# Nanobody mutations against a DUF3861 family protein

Target, a DUF3861 family protein from Gammaproteobacteria: MKKHQYRITVDYLADRDGSPVEAPPLVFEAPNHDNLFELLEKVRQTHPDISEQDLSRFLIGLKLFSEVCLENRDNAFFSQFSPYVKDIMMTVKGKK

Starting nanobody (VHH): DVQLVESGGGVVQPGGSLRLSCVASGYILAFLDVGWYRQAPGKEREKVAHIGIDDSTEYADSAKGRFTISRDESKNTVYLQMNSLRPEDTAAYYCRAESFLGVTAYWGQGTLVTVSS

The two are predicted to dock like this:
């Protein structure tokens, strides 16, 4: 299967009180059918008023979430989210 | 990867009907904008019909009233029902799917439709 291969790393830098946290990072593989870098660039061009950090968090979050739902259409828990994924996608495209 | 396989083409007499199918593997077509395109010999490829992920449809003027695009999520398939076929509909018909915001596009290999008496 041809998918772009990504690794996501989450470093826990500080707790809610600002104290440094010493923990190993959370690391997982996140293949995706889209080139996420091209997607981010395309959406940045159409929404220049949104900060790069906010857009990155939003789009990466959306694509990670949606890809899991699409890969697991036979799983009852994940499949129930498909209508919401469609609605979100339509909203981002400006049609909802 | 996303692979698209078209089928349903063939030879038909004027006034006849054909239903083309586009079946996807490796992805859910319900999350892709899908279109049918055609290319007659010596002509540019042209869009015939399009269905969005919201099931909205669009048609070329040459197809309105005769062709219907539809989606069957249970079969991961998009159809083009072609009625009242004319010799000028003779062409190779291609399924095209595009991912979110058009970042990636996929094409099938095509299916031939010949309308002749």
């Amino acid at each position: 299967m041809k998918k772009h291969q990504y690794r996501i790393t989450v470093d826990y830098l500080a707790d809610r009180d600002g104290s440094p946290v010493e923990a190993p990072p959370l690391v997982f593989e996140a293949p995706n059918h889209d080139n996420l870098f091209e997607l981010l660039e395309k959406v940045r061009q159409t929404h220049p008023d949104i900060s790069e950090q906010d857009l990155s968090r939003f789009l990466i979050g959306l694509k990670l979430f949606s890809e899991v739902c699409l890969e697991n259409r036979d799983n009852a828990f994940f499949s129930q989210f498909s209508p919401y994924v469609k609605d979100i996608m339509m909203t981002v495209k400006g049609k909802k | 990867d996303v692979q698209l396989v078209e089928s349903g083409g063939g030879v038909v007499q004027p006034g006849g009907s054909l239903r083309l199918s586009c079946v996807a593997s490796g992805y859910i077509l319900a999350f892709l904008d899908v279109g049918w395109y055609r290319q007659a010999p010596g002509k540019e490829r042209e869009k015939v019909a399009h269905i969005g992920i919201d099931d909205s449809t669009e048609y070329a003027d040459s197809a309105k009233g005769r062709f219907t695009i539809s989606r069957d999520e249970s079969k991961n398939t998009v159809y083009l029902q072609m009625n009242s076929l004319r010799p000028e509909d003779t062409a190779a018909y291609y399924c095209r799917a595009e991912s979110f915001l058009g970042v990636t596009a996929y094409w099938g290999q095509g299916t031939l439709v010949t309308v002749s008496s």

The target site is mostly helical, with nonpolar residues such as Leu39, Leu70 and Met89, several lysines, and a loop carrying His33 and Asp34. The nanobody meets it mainly through its three binding loops, CDR1 to CDR3. Numbering is sequential along each chain, not by an antibody scheme. All structures and binding effects here are computed and would need testing in the laboratory.

Each design mutates the best design so far, initially the starting nanobody, and is compared with it.

## The binding loops and the helical face

What happens when D33E, I53E and V103R alter all three loops?

Prediction: The design ranks lower and has no reliable pose. Originally, binder Asp33 forms a salt bridge with target Lys93, Ile53 packs against target Met89 and Met90, and Val103 against target Leu39. Putting charges on those nonpolar surfaces may be costly.

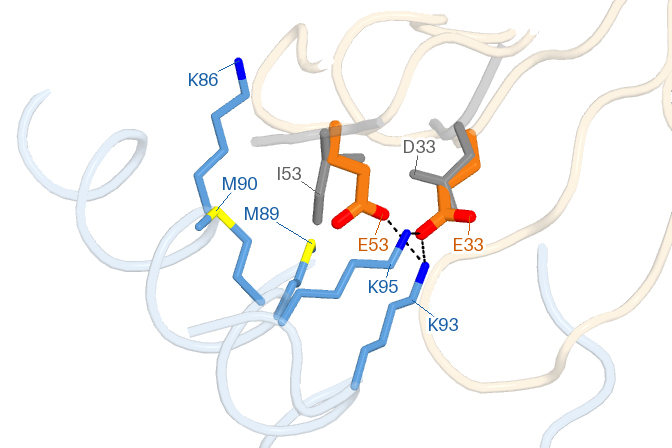
I53E and D33E near target Met89, Met90 and Lys93, with old side chains gray, new ones orange and target residues blue. Only one of the repeated predictions is pictured each time, with dashes for its possible hydrogen bonds; only those that persist from model to model count as bonds in the text.

How does I28T in CDR1 fare with G102I and V103R in CDR3?

Prediction: The combination is computed to be unfavorable, and its placement is uncertain. Threonine offers less nonpolar surface than binder Ile28, which lies against target Leu70 and Arg73. Both CDR3 mutations add bulk, at positions that start beside target Lys42 and Leu39.

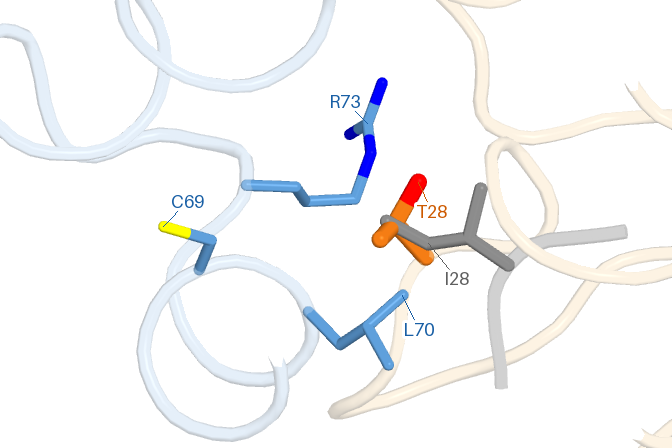
I28T with target Cys69, Leu70 and Arg73.

What follows from Y27R in CDR1 with L101E and T104H in CDR3?

Prediction: A predicted loss, with no dependable binding geometry. Charges replace binder Tyr27, which rests on target His33 and Leu70, and binder Leu101, which rests on target Leu39, Lys42 and Lys93. Histidine may also fail to reproduce the hydrogen bond from binder Thr104 to target Asp34.

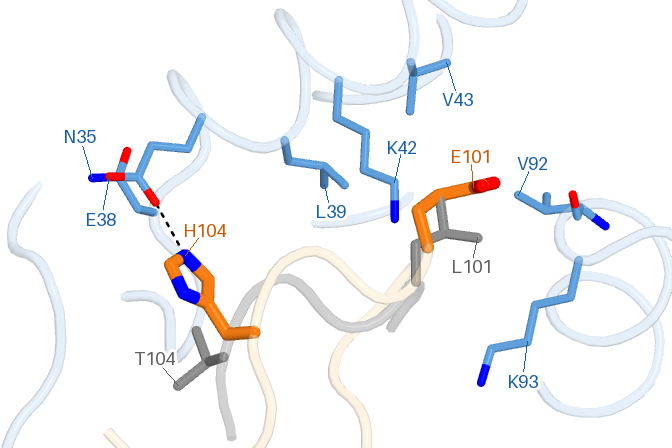
L101E and T104H with target Asn35, Leu39, Lys42 and Lys93.

What does adding a methyl group in CDR3, through S99T, do?

Prediction: This single mutation is predicted to be damaging. Binder Ser99 hydrogen-bonds to target Asp34, whereas the threonine design cannot be placed reliably. The hydroxyl is retained, so limited room or a changed loop shape is a plausible cause.

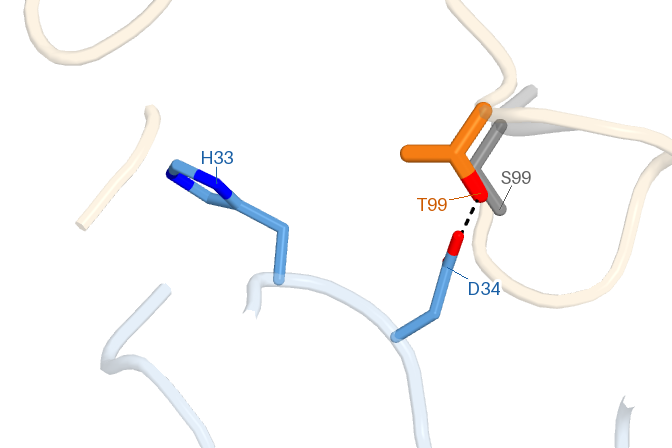
S99T beside target His33 and Asp34.

How does CDR3 respond to F100R, G102P and V103E?

Prediction: This design ranks lower, its pose unresolved. Binder Phe100 originally nestles among target Leu39, Leu62, Met89, Val92 and Lys93, a largely nonpolar setting likely to suit arginine poorly. Proline also restricts the backbone, and glutamate brings charge to the Val103 position.

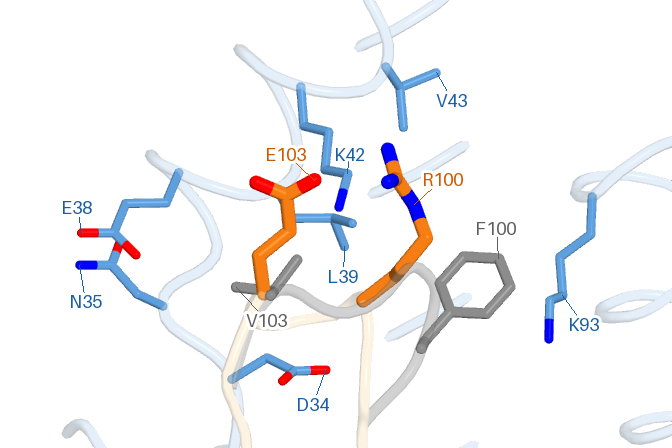
F100R and V103E laid onto the earlier pose, near target Asp34, Leu39 and Lys93.

What is the effect of S99K with G102P, both in CDR3?

Prediction: The pair is computed to be unfavorable and yields no trustworthy pose. Lysine could in principle pair with target Asp34, but it is much longer than the serine that bonds there. Proline may separately disturb the turn at binder Gly102.

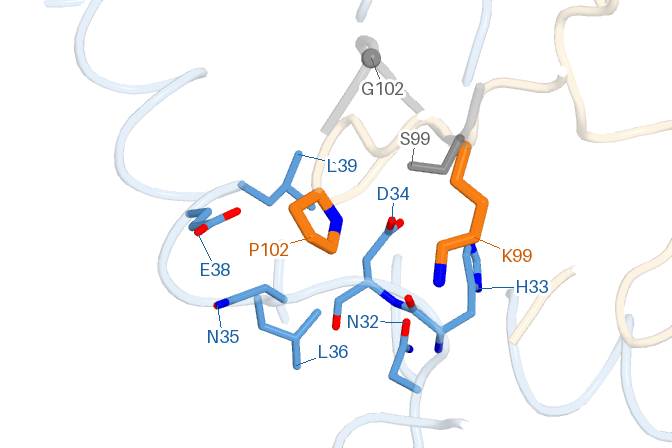
G102P and S99K laid onto the earlier pose, near target His33, Asp34 and Leu39.

Where do I28Y in CDR1 and V103Y and Y106Q in CDR3 leave the design?

Prediction: It ranks lower, without a clear docking position. Aromatic rings may be too large where binder Ile28 and Val103 meet target Leu70 and Leu39. Binder Tyr106 only grazes target His33, so its contacts say little about the result.

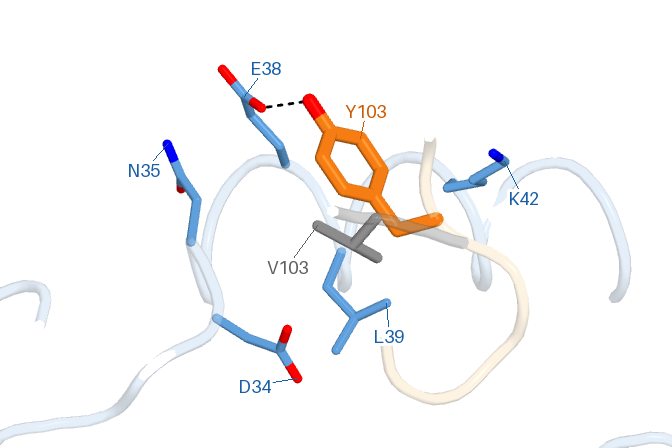
V103Y with target Asp34, Glu38, Leu39 and Lys42.

What comes of pairing I53H in CDR2 with L101D in CDR3?

Prediction: Another comparison with the start gives a predicted loss, and the pose is uncertain. Both mutations make aliphatic contacts polar, against target Met89 and Met90 and target Leu39 respectively. Nearby target lysines apparently do not compensate.

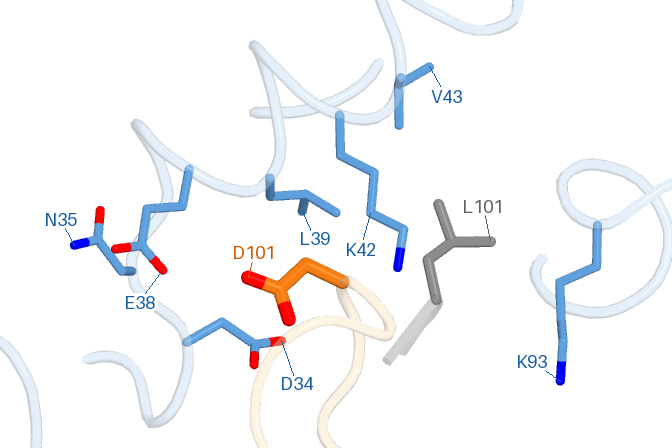
L101D laid onto the earlier pose, near target Leu39, Lys42 and Lys93.

## CDR2 and its neighbors

What does introducing an acid in CDR2, through G52E, do?

Prediction: The mutation is predicted to be advantageous and is carried forward. Binder Gly52 has no consistent target contact, while Glu52 packs against target Met90 and forms salt bridges with Lys93 and Lys95. It probably helps by adding complementary charge at an unused position. Elsewhere, binder Phe31 gains packing with target Ser66 and Cys69, and binder Leu101 stops packing against target Lys42.

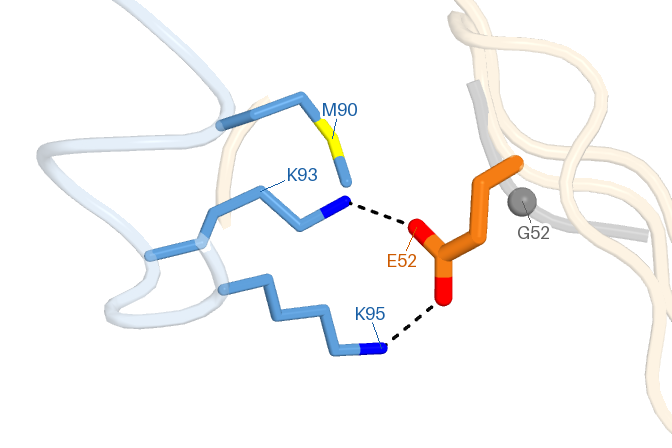
G52E with target Met90, Lys93 and Lys95.

How does I53D in CDR2 fare with V103L in CDR3?

Prediction: The design ranks far lower and lacks a reliable pose. Binder Ile53 now lies against target Lys86, Met89 and Met90, packing that aspartate probably cannot supply. Leucine keeps position 103 nonpolar but is longer than the valine beside target Asp34 and Leu39. Either mutation could be responsible.

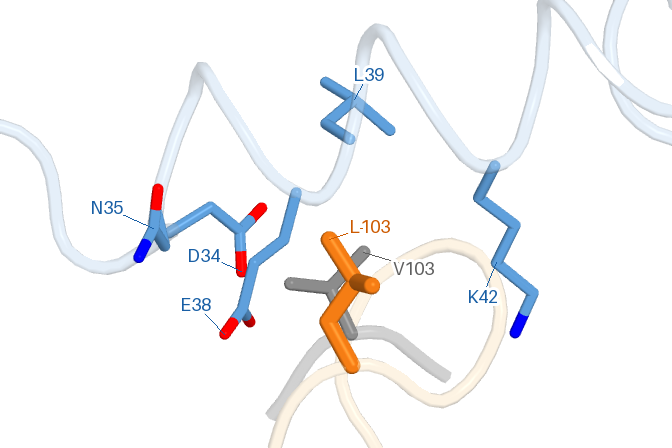
V103L with target Asp34, Leu39 and Lys42.

## The CDR1 and CDR3 contact patches

What happens with F31T in CDR1 and F100Y and T104N in CDR3?

Prediction: A large predicted loss, with the placement in doubt. Threonine is unlikely to cover the surface that binder Phe31 spans, including target Leu70, Val85 and Lys86. Tyrosine adds a hydroxyl among the nonpolar neighbors of binder Phe100, and asparagine may alter the bond from position 104 to target Asp34.

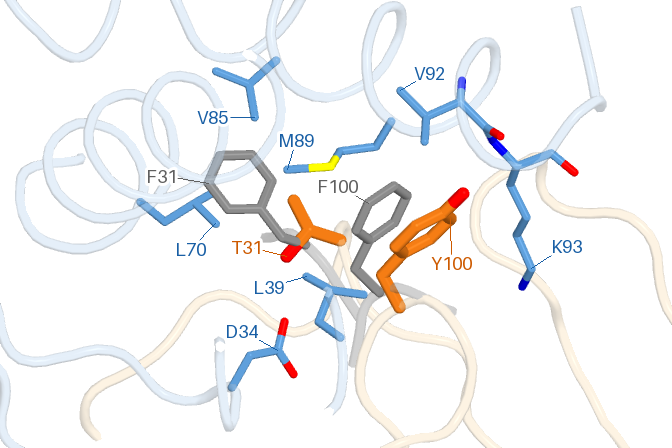
F100Y and F31T with target Leu39, Leu70, Val85 and Met89.

How do L29I and F31W affect CDR1?

Prediction: The design ranks higher, and both mutations are kept. Binder Trp31 gives up phenylalanine's contacts with target Cys69 and Leu70, but reaches Met89 and hydrogen-bonds to the backbone of Ser82, presumably through its ring NH. Position 29 makes no steady contact before or after, though an indirect contribution remains possible. Binder Asp54 gains a salt bridge with target Lys95, while binder Glu52 loses its bridge to target Lys93.

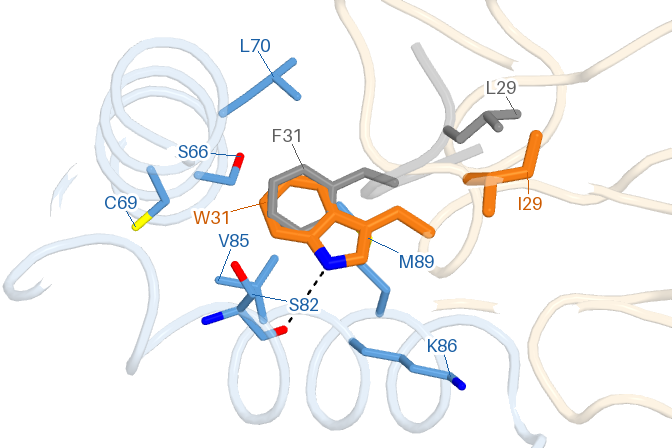
F31W and L29I with target Ser82, Val85, Lys86 and Met89.

What results from S56D in CDR2 with F100A and V103T in CDR3?

Prediction: The set is computed to be favorable and becomes the best design so far. Binder Ala100 gives up the ring's packing, but its backbone hydrogen-bonds to target Lys93. Binder Thr103 keeps valine's contacts with target Glu38 and Leu39 and adds hydrogen bonds to Asp34 and the Asn35 backbone. Binder Asp56 has no steady contact, where serine grazed target Lys95.

The loop seems to resettle: the backbones of binder Leu101 and Gly102 now bond to target Lys63 and Lys42 respectively, and binder Ser99 releases target Asp34. No single mutation can be credited.

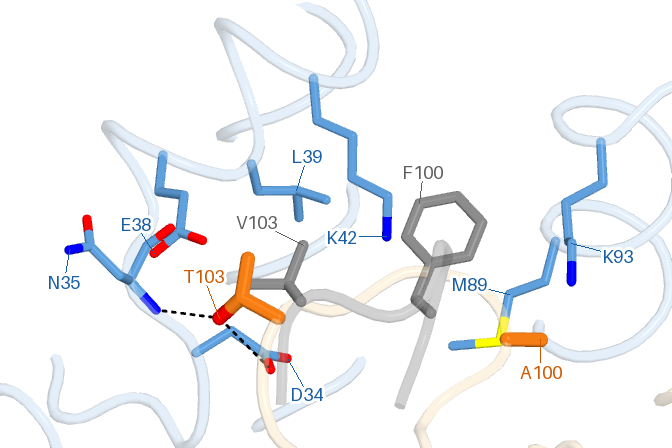
V103T and F100A with target Asp34, Asn35, Leu39 and Lys93.

What do Y27V in CDR1 and G102R in CDR3 bring?

Prediction: They are predicted to be severely damaging. Binder Val27 only brushes target Leu70, whereas tyrosine packs against it and His33. Binder Arg102 retains the backbone bond to target Lys42 but brings positive charge near Lys93. The backbone bonds from binder Leu101 and Thr104 to target Lys63 and Asp34 disappear, suggesting a displaced loop.

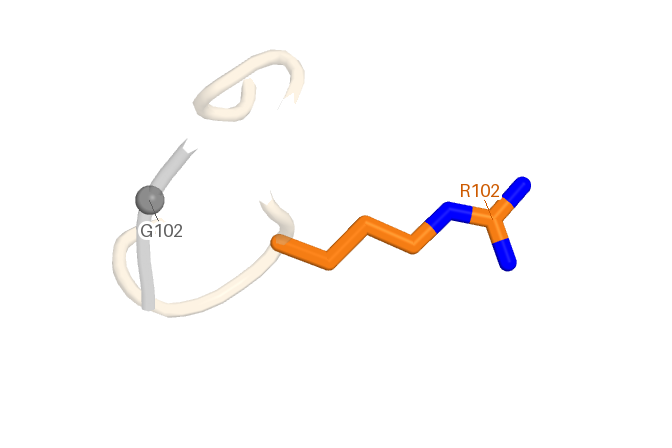
G102R with the old binder laid onto the new pose, and no target residue close enough to draw.

What does changing side-chain branching in CDR1, through I28L, do?

Prediction: It is predicted to be tolerated, ranking about the same, and is not carried forward. Binder Leu28 keeps the contact with target Leu70 but loses Arg73. Binder Trp31 picks up target Leu70, which may offset that loss.

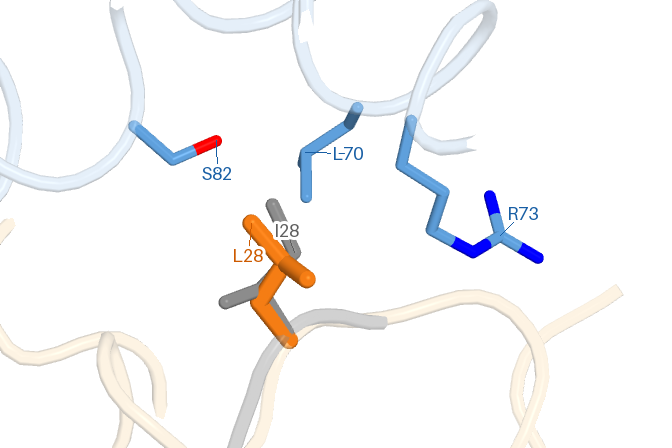
I28L with target Leu70, Arg73 and Ser82.

What is the effect of G102I alone in CDR3?

Prediction: The design ranks far lower. The backbone bond to target Lys42 survives, but binder Ala100 loses its bond to target Lys93, and binder Thr104 loses bonds to target His33 and Asp34. New salt bridges from binder Glu52 and Asp56 to target Lys93 and Lys95 do not make up the difference. Arginine and proline here also appear only in lower-ranking designs, suggesting that the loop needs glycine's small size or flexibility.

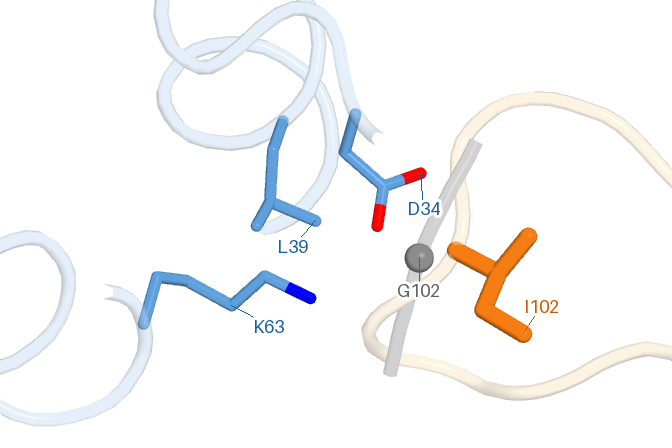
G102I with target Asp34, Leu39 and Lys63.

## The whole interface

The best design overall carries L29I, F31W, G52E, S56D, F100A and V103T. It ranks far higher than the start, and its predicted interface is moderately confident.

Final nanobody: DVQLVESGGGVVQPGGSLRLSCVASGYIIAWLDVGWYRQAPGKEREKVAHIEIDDDTEYADSAKGRFTISRDESKNTVYLQMNSLRPEDTAAYYCRAESALGTTAYWGQGTLVTVSS

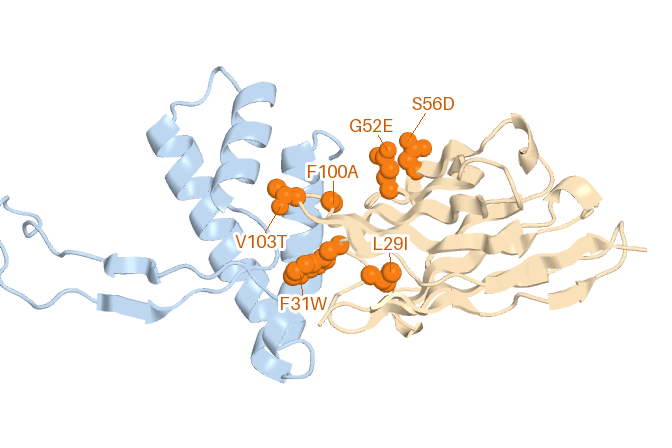
The final complex, with the target pale blue, the binder pale orange and side chains that differ from the start as orange spheres.

The predictions favor nonpolar packing against the target helices. That means a large aromatic at binder position 31 against target Val85 and Met89, tyrosine at 27 and isoleucine or leucine at 28 against target Leu70, and aliphatic side chains at 53 and 101 near target Met89. Acids suit the target lysines: binder Glu52 and Asp54 pair with Lys95, Asp33 with Lys93, Glu73 with Lys86, and Glu98 with Lys42.

In CDR3, they favor small residues that allow hydrogen bonding, with Ala100 and Gly102 toward target Lys93 and Lys42, and Thr103 and Thr104 along the target's Asp34 loop. The clearest mutations to avoid are S99T and G102I, each tested alone. Charges at binder positions 53 and 101 and larger side chains at 103 also look unfavorable, though that evidence comes only from combined mutations.